The target is a TlpA family protein disulfide reductase from a Vulcanimicrobiota bacterium.

Target sequence: MPRALVIAALVFLSGCYNAPDPGKAGNGGGPGALAGAPAQSFDVRRTDGRTDSLARHRGQVVLMNLWATWCPPCREEMPALQRFARENAGKVVVLGVDQGESSAAAAAFARQFGVTFPILVDEQQQYGRAYQGIGLPTTVIVARDGRVVRGIDGALTLEQMRAAVAPALAAK

Starting binder sequence: MNLSVEELMKIYEFYWDKFTAMAFALRNSKDKKDRKLYQDLLEIIRLIEYDYKNLYHIKKARQ

Co-folded model of the target and the binder:
């Protein structure tokens, strides 16, 4: 698509609508229509070559983070996500699901950010189509029984990650 | 006027931030005009992400 056409569309849309203040946004539901439903799972490869999926972690509380190397807020969020994963080792499984990129790109990124949690390579964006609401990053909390507890649009702070998993950890 | 890859990426980041904030504000509105706008915002956000990803890869290939 020609860049001039994309830029013209951006200017036109921003000039034709006065959006509400983001601080006055309505209720707190992200991709919240998924809450309570069985989590959808797809078999993919990890950057270490092993096959993995959301379903393989049934019995554990999962924080699944959809991201991509080109996504600025994903990059900003990654240090907090890594710290969260370390603090909750043994209690929460953190899965980083790379959207639409090669295993090599995902692995290089993981090395750059010192990521130690599993990186799942979702080249076909199957998880993205199932869970992504507005954009990236998207965080999905899955209970031990495999049901979605919550889906959240946008980058989370460490405190927000802790708050997001707390209900799932308290269950059972 | 020709913008560099880096300058275009900055422009896309700005509008990506703006449009995602607008979509977030509207995500649960039941108003018909807001629902239409929400869908339009998602579409343009996807176009921004597609172009940005391509620019990002061009930049990375130079390194």
């Amino acid at each position: 698509m020609p860049r001039a056409l994309v830029i013209a569309a951006l200017v036109f849309l921003s000039g034709c609508y006065n959006a509400p203040d983001p601080g006055k946004a309505g209720n707190g539901g992200g991709p919240g229509a998924l809450a309570g439903a069985p989590a959808q799972s797809f078999d993919v490869r990890r950057t270490d070559g092993r096959t993995d999926s959301l379903a393989r972690h049934r019995g554990q509380v999962v924080l699944m983070n959809l991201w991509a190397t080109w996504c600025p807020p994903c990059r900003e969020e990654m240090p907090a996500l890594q710290r969260f994963a370390r603090e909750n080792a043994g209690k929460v499984v953190v899965l980083g699901v790379d959207q639409g990129e090669s295993s090599a790109a995902a692995a290089a990124f993981a090395r750059q950010f010192g990521v130690t949690f599993p990186i799942l390579v979702d080249e076909q964006q199957q998880y993205g189509r199932a869970y992504q609401g507005i954009g990236l990053p998207t965080t999905v909390i899955v209970a031990r029984d495999g049901r979605v507890v919550r889906g959240i649009d946008g980058a989370l702070t460490l405190e927000q990650m802790r708050a997001a998993v707390a209900p799932a950890l308290a269950a059972k | 006027m020709n913008l560099s890859v880096e300058e275009l990426m900055k422009i896309y980041e700005f509008y990506w931030d703006k449009f995602t904030a607008m979509a977030f504000a509207l995500r649960n509105s039941k108003d018909k005009k807001d629902r239409k706008l929400y869908q339009d915002l998602l579409e343009i956000i996807r176009l921004i992400e597609y172009d940005y990803k391509n620019l990002y890869h061009i930049k990375k290939a130079r390194q």

All structures and changes in binding described here were predicted by computation, and none was observed experimentally.

The first variant combined the binder mutations A21I, R27Q and L47Y. In the starting design, which served as the reference, A21 rested against target P22 and L47 against target M1, while R27 only grazed the target's glycine-rich G28–G30 loop, A25 and I134. The variant scored below the reference. It could not be placed on the target with confidence, so its contacts were unknown and the loss could not be traced to one mutation.

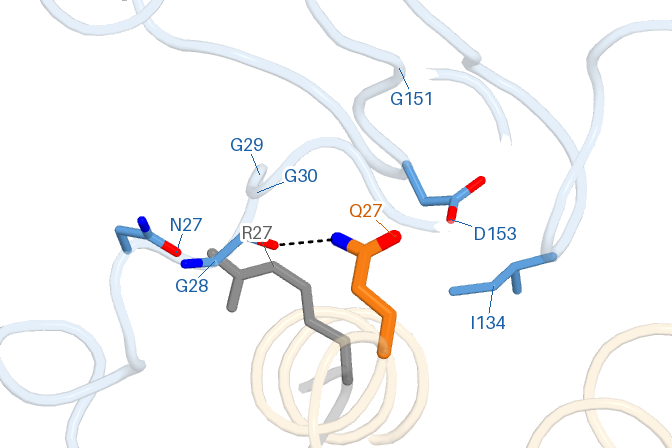
R27Q beside target N27–G30, I134 and D153, with the old side chain in gray, the new one in orange and target residues in blue. Throughout, dashed lines are the polar contacts of just the one model drawn; the description keeps to bonds found in a majority of the models.

D34M, R46Y and Y52I altered the binder's second helix. D34 had no lasting partner, R46 hydrogen-bonded to the backbone of target G133 and I134, and Y52 lay against target W70 and P72. The result was a large predicted loss, with no reliable binding geometry. Tyrosine cannot reproduce arginine's array of hydrogen-bond donors, which may have contributed, although the other mutations could equally have been responsible.

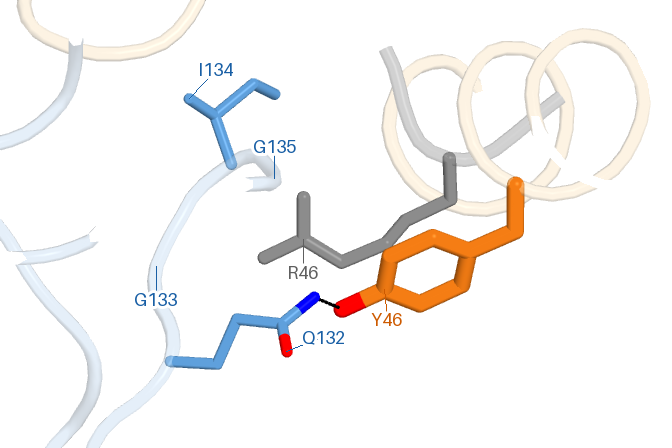
R46Y next to the target loop Q132–G135.

Y15G, R27L and I45M came next. Binder Y15 had covered L10 and S14 in the target's hydrophobic N-terminal segment, whereas R27 and I45 made only glancing contacts, both including target I134. Predicted affinity was much lower, and the arrangement of the complex was uncertain. Glycine both removes a packing surface and tends to destabilize a helix, making Y15G one plausible cause.

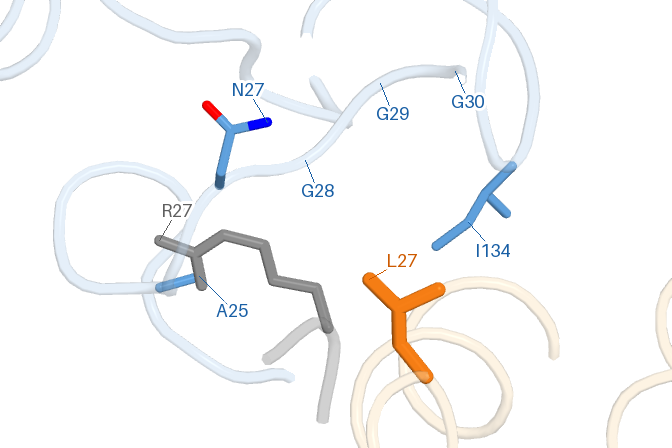
R27L near target A25, N27–G30 and I134.

In the variant carrying W16I, K18R and L37F, the original binder residues had touched target P73, S14 and Y17, respectively. This was a poorer predicted binder than the reference, again without a dependable pose. Aromatic rings stack well on proline, so removing the tryptophan may have cost a useful contact, but its effect was not separated from the others.

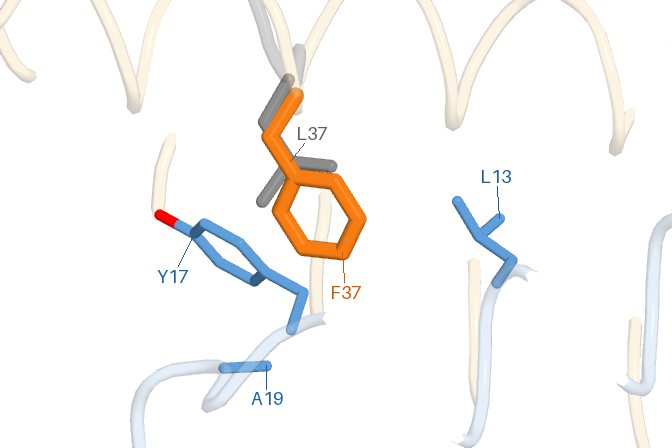
L37F with target L13, Y17 and A19.

F19M, I44V and R46E involved two regions of the target. Binder F19 and I44 had packed against L10 and L13 of the target's N-terminal segment, with F19 also reaching S14, and R46 had bonded to the target backbone at G133 and I134. Predicted affinity was essentially unchanged, and the reference was retained.

The binder settled differently, with M19 against target A8, V11 and F12, V44 against target I7 and A8, and E46 without a regular partner. The exchange of one hydrophobic patch for another suggested that the N-terminal segment offered no unique fit. It also showed that R46 could be given up without a net predicted penalty, at least in this combination.

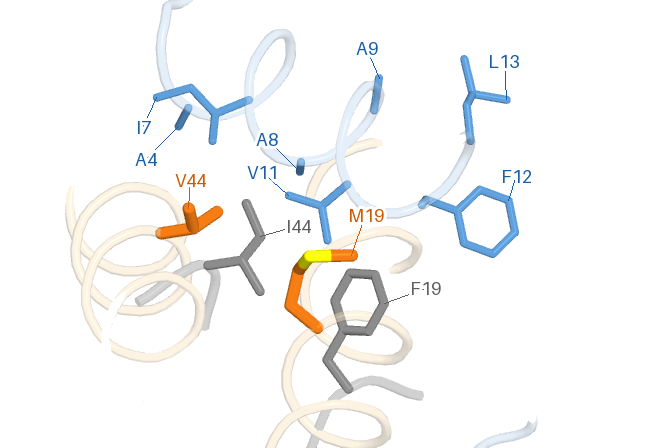
F19M and I44V along the target's N-terminal segment, including I7, A8, V11, F12 and L13.

Y52K was tried alone, replacing the binder tyrosine that lay against target W70 and P72. It gave a predicted gain and became the reference. K52 kept the contact with W70 but not with P72. Elsewhere, binder W16 now reached W70 too, while binder R46 packed against target Q132 and E49 hydrogen-bonded to it. Lysine can lay its flexible chain along an indole ring, and exchanging the bulky tyrosine for it may have let neighboring side chains settle closer to the target.

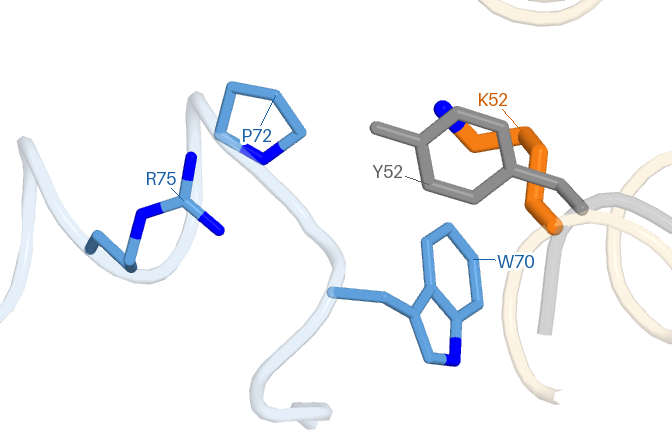
Y52K with target W70, P72 and R75.

The single mutation H57N changed a binder histidine that hydrogen-bonded to target E101. The variant scored below the Y52K reference. N57 found no consistent partner, and the binder shifted, its Y12, Y15 and F19 all leaving target L10. Asparagine can donate hydrogen bonds but is shorter than histidine, and it probably fell short of the glutamate.

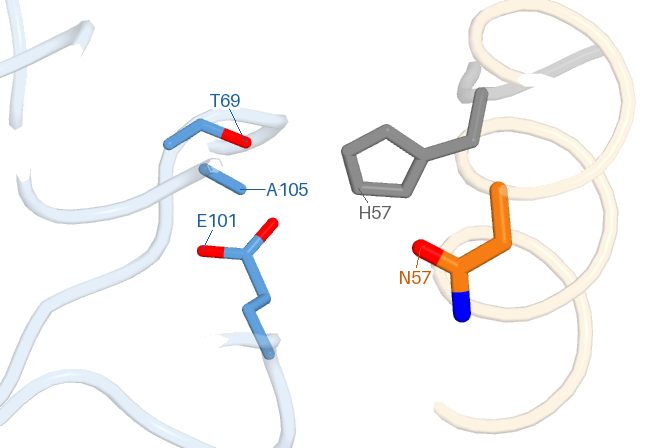
H57N near target T69, E101 and A105.

M22F, L42Q and D51Q were then introduced together. Binder M22 had contacted target Y17, L42 had leaned on target I134, and D51 had formed a salt bridge with target R3. A large predicted loss followed, and no trustworthy pose emerged. Placing a polar amide against I134 was one possible liability, though the three effects could not be disentangled.

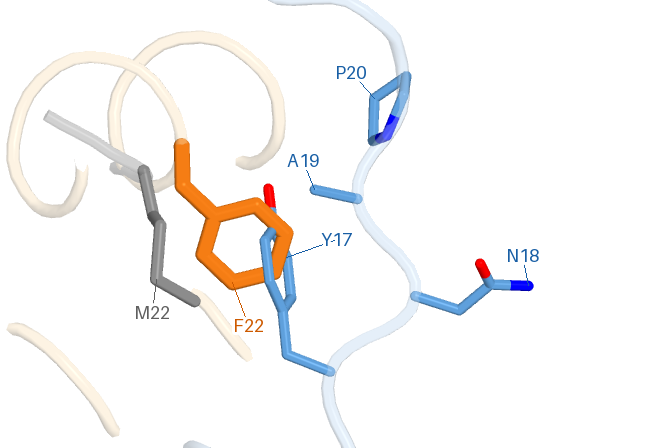
M22F beside target Y17–P20, with the variant superimposed on the earlier design's pose.

Another variant contained Y12M, L42N and R46N. Binder Y12 had packed against target V6 and L10, L42 against target I134, and R46 against target Q132 while bonding to the adjacent backbone. It was a far poorer predicted binder, with an unresolved position on the target. Two short, polar asparagines may have been unable both to cover I134 and to reach the backbone around it.

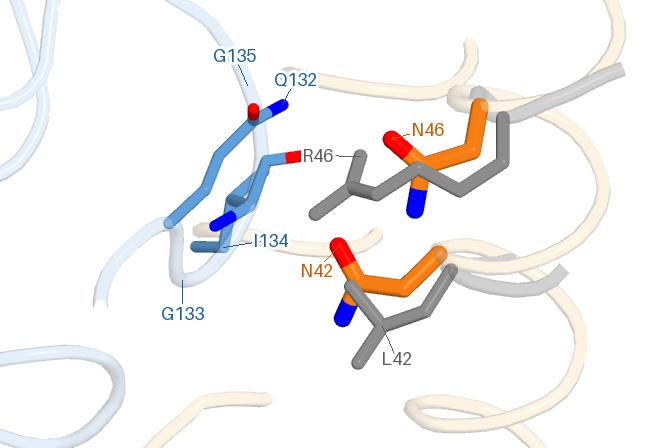
R46N and L42N by target Q132–G135, with the variant overlaid on the earlier design's pose.

L47V, I48V and K53P all fell in the second helix. Binder L47 brushed target M1 and I48 touched target L10, while K53 lay against target W70 and E101 and hydrogen-bonded to the backbone of G100. The variant scored far below the reference and had no well-defined placement. Proline was the likeliest culprit, since it disrupts helices and offers neither lysine's reach nor its donor group, but it was not tested alone.

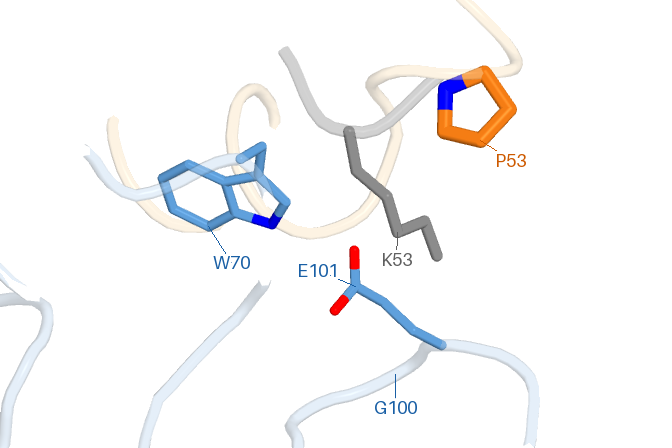
K53P with target W70, G100 and E101, the variant being placed in the earlier design's pose.

F24H, L37F and Y56W replaced binder residues that had packed against target I134, Y17 and the T69–W70 pair, respectively. Predicted affinity was higher, and this variant became the reference, carrying all three mutations forward with Y52K.

H24 preserved the I134 contact and added target D153, which also formed a salt bridge with binder R27. W56 kept both earlier partners, hydrogen-bonded to T69 and extended to target R75, while binder H57 packed against E101. F37 only skimmed target L13 and Y17. Histidine plausibly suited the border between a hydrophobic and an acidic residue, and tryptophan supplied a broader ring with a hydrogen-bond donor. The gain belonged to the set, however, and L37F had earlier appeared in a variant with a predicted loss.

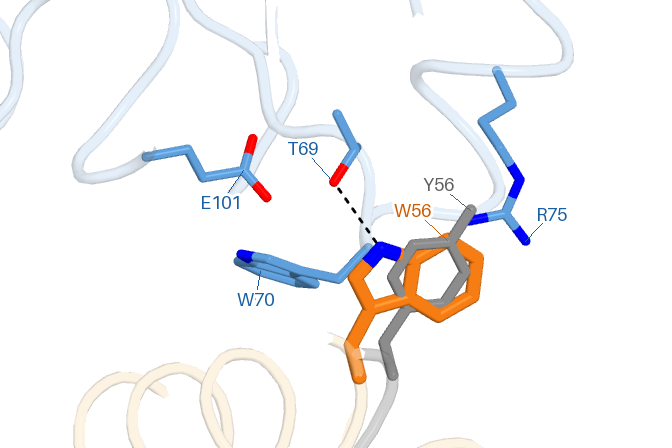
Y56W among target T69, W70, R75 and E101.

Y12F, H24D and K52A changed the binder residues touching target V6 and L10, I134 and D153, and W70, in that order. The variant was a much poorer predicted binder, and its geometry could not be established. Aspartate would have brought a like charge close to D153, and alanine would have left part of W70 uncovered. Either could have mattered.

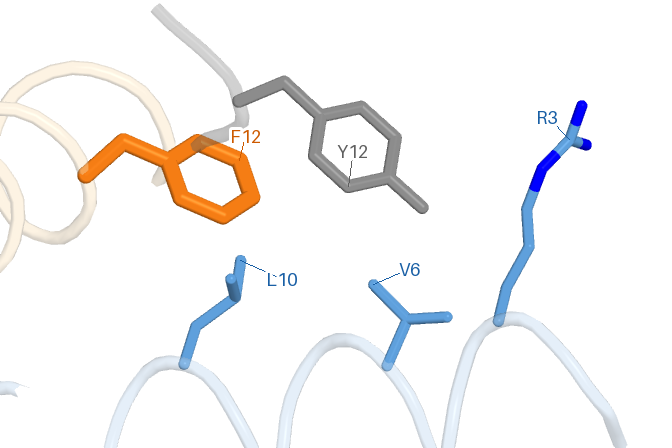
Y12F near target R3, V6 and L10, with the variant superimposed on the earlier design's pose.

H57N was tried again in the current reference, where the binder histidine both hydrogen-bonded to target E101 and packed against it. This produced a predicted loss. N57 once more lacked a stable contact, and the same result in two backgrounds supported the inference that histidine's reach to E101 was useful.

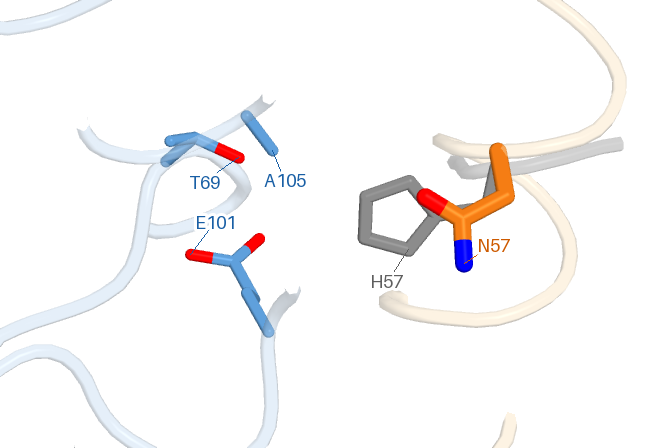
H57N in the W56-containing binder, with target T69, E101 and A105.

L8P, N28Q and L42K were combined next. Binder L8 had touched target R3, the binder's loop residue N28 had no persistent contact, and L42 had packed against target I134. Predicted affinity was far lower. The binder moved, P8 and K42 had no steady partners, Q28 merely brushed target G26, and binder Y12 and Y15 lost contacts with the N-terminal segment. A proline in the first helix and a charge beside I134 were both credible causes.

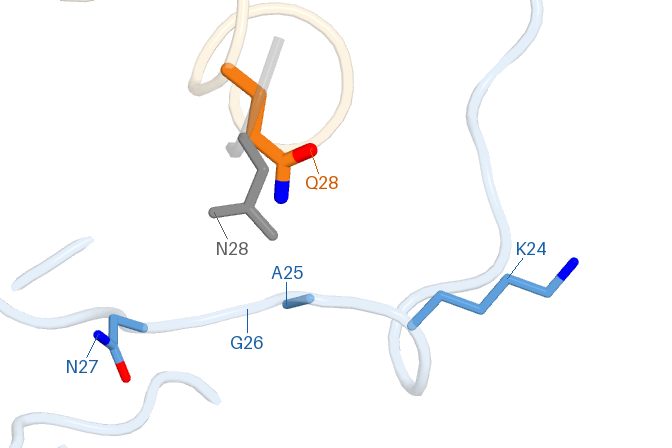
N28Q alongside target K24–N27.

K52E, on its own, reversed the charge of a binder side chain lying against target W70. It scored far below the reference. E52 still touched W70, and binder E49 gained a hydrogen bond to the backbone of target L136. However, binder W16 lost W70, binder A25 lost target P20, and H57 lost its bond to E101. An electron-rich indole face generally favors a cation over a carboxylate, which would fit lysine outscoring both glutamate and tyrosine, although the contacts alone did not establish this mechanism.

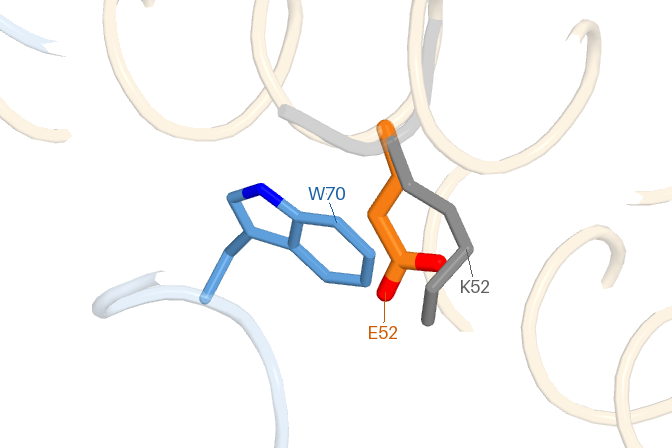
K52E beside target W70, with the old binder overlaid on the new pose.

M22I, D51Y and R62Q replaced a binder methionine touching target Y17, an aspartate paired with target R3, and an arginine with no regular partner. The combination brought a predicted gain and became the reference. None of the new side chains made a lasting target contact. The pose shifted, and binder Y12 and Y15 released target V6 and L10. These contacts did not explain the gain, particularly since the same ones had disappeared in a variant with a predicted loss.

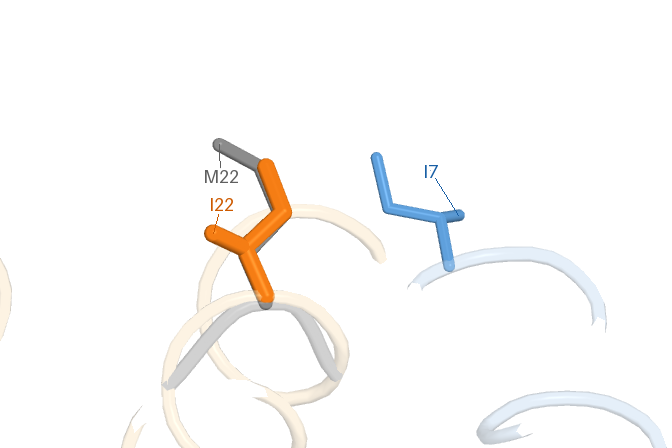
M22I with target I7, the old binder being superimposed on the new pose.

That variant was the best overall and scored far above the starting design, with a confidently predicted interface. It carried M22I, F24H, L37F, D51Y, Y52K, Y56W and R62Q.

Final binder sequence: MNLSVEELMKIYEFYWDKFTAIAHALRNSKDKKDRKFYQDLLEIIRLIEYYKKNLWHIKKAQQ

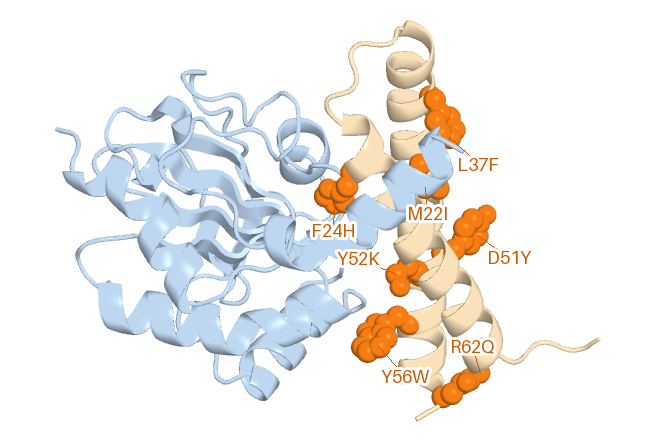
The whole final complex, with the target in pale blue, the binder in pale orange and side chains that differ from the start as orange spheres.

The predictions favored a binder built around two hydrophobic residues on target loops, W70 and I134. Around W70, they favored tryptophan at binder position 16, also covering target P73, and long side chains at 49, 52 and 53. Of these, E49 bonded to target Q132 and K53 to the backbone of target G100. Binder W56 engaged target T69, W70 and R75, and H57 reached target E101. The preferences for lysine at 52 and histidine at 57 were the best supported, because single mutations tested them.

Around target I134, the favored design offered packing surfaces from binder T20, A23, H24, Y38 and L42. At the edge of this patch, binder R46 and R27 donated hydrogen bonds to the target's loop backbones, and R27 and H24 met target D153. Contacts with the target's N-terminal segment were changeable and absent from the final interface.

The predictions argued most directly against glutamate at binder position 52 and asparagine at 57. With less certainty, since the mutations came in groups, they also disfavored polar or charged residues at 42, an acid at 24, loss of the arginine at 27, and proline or glycine within the helices.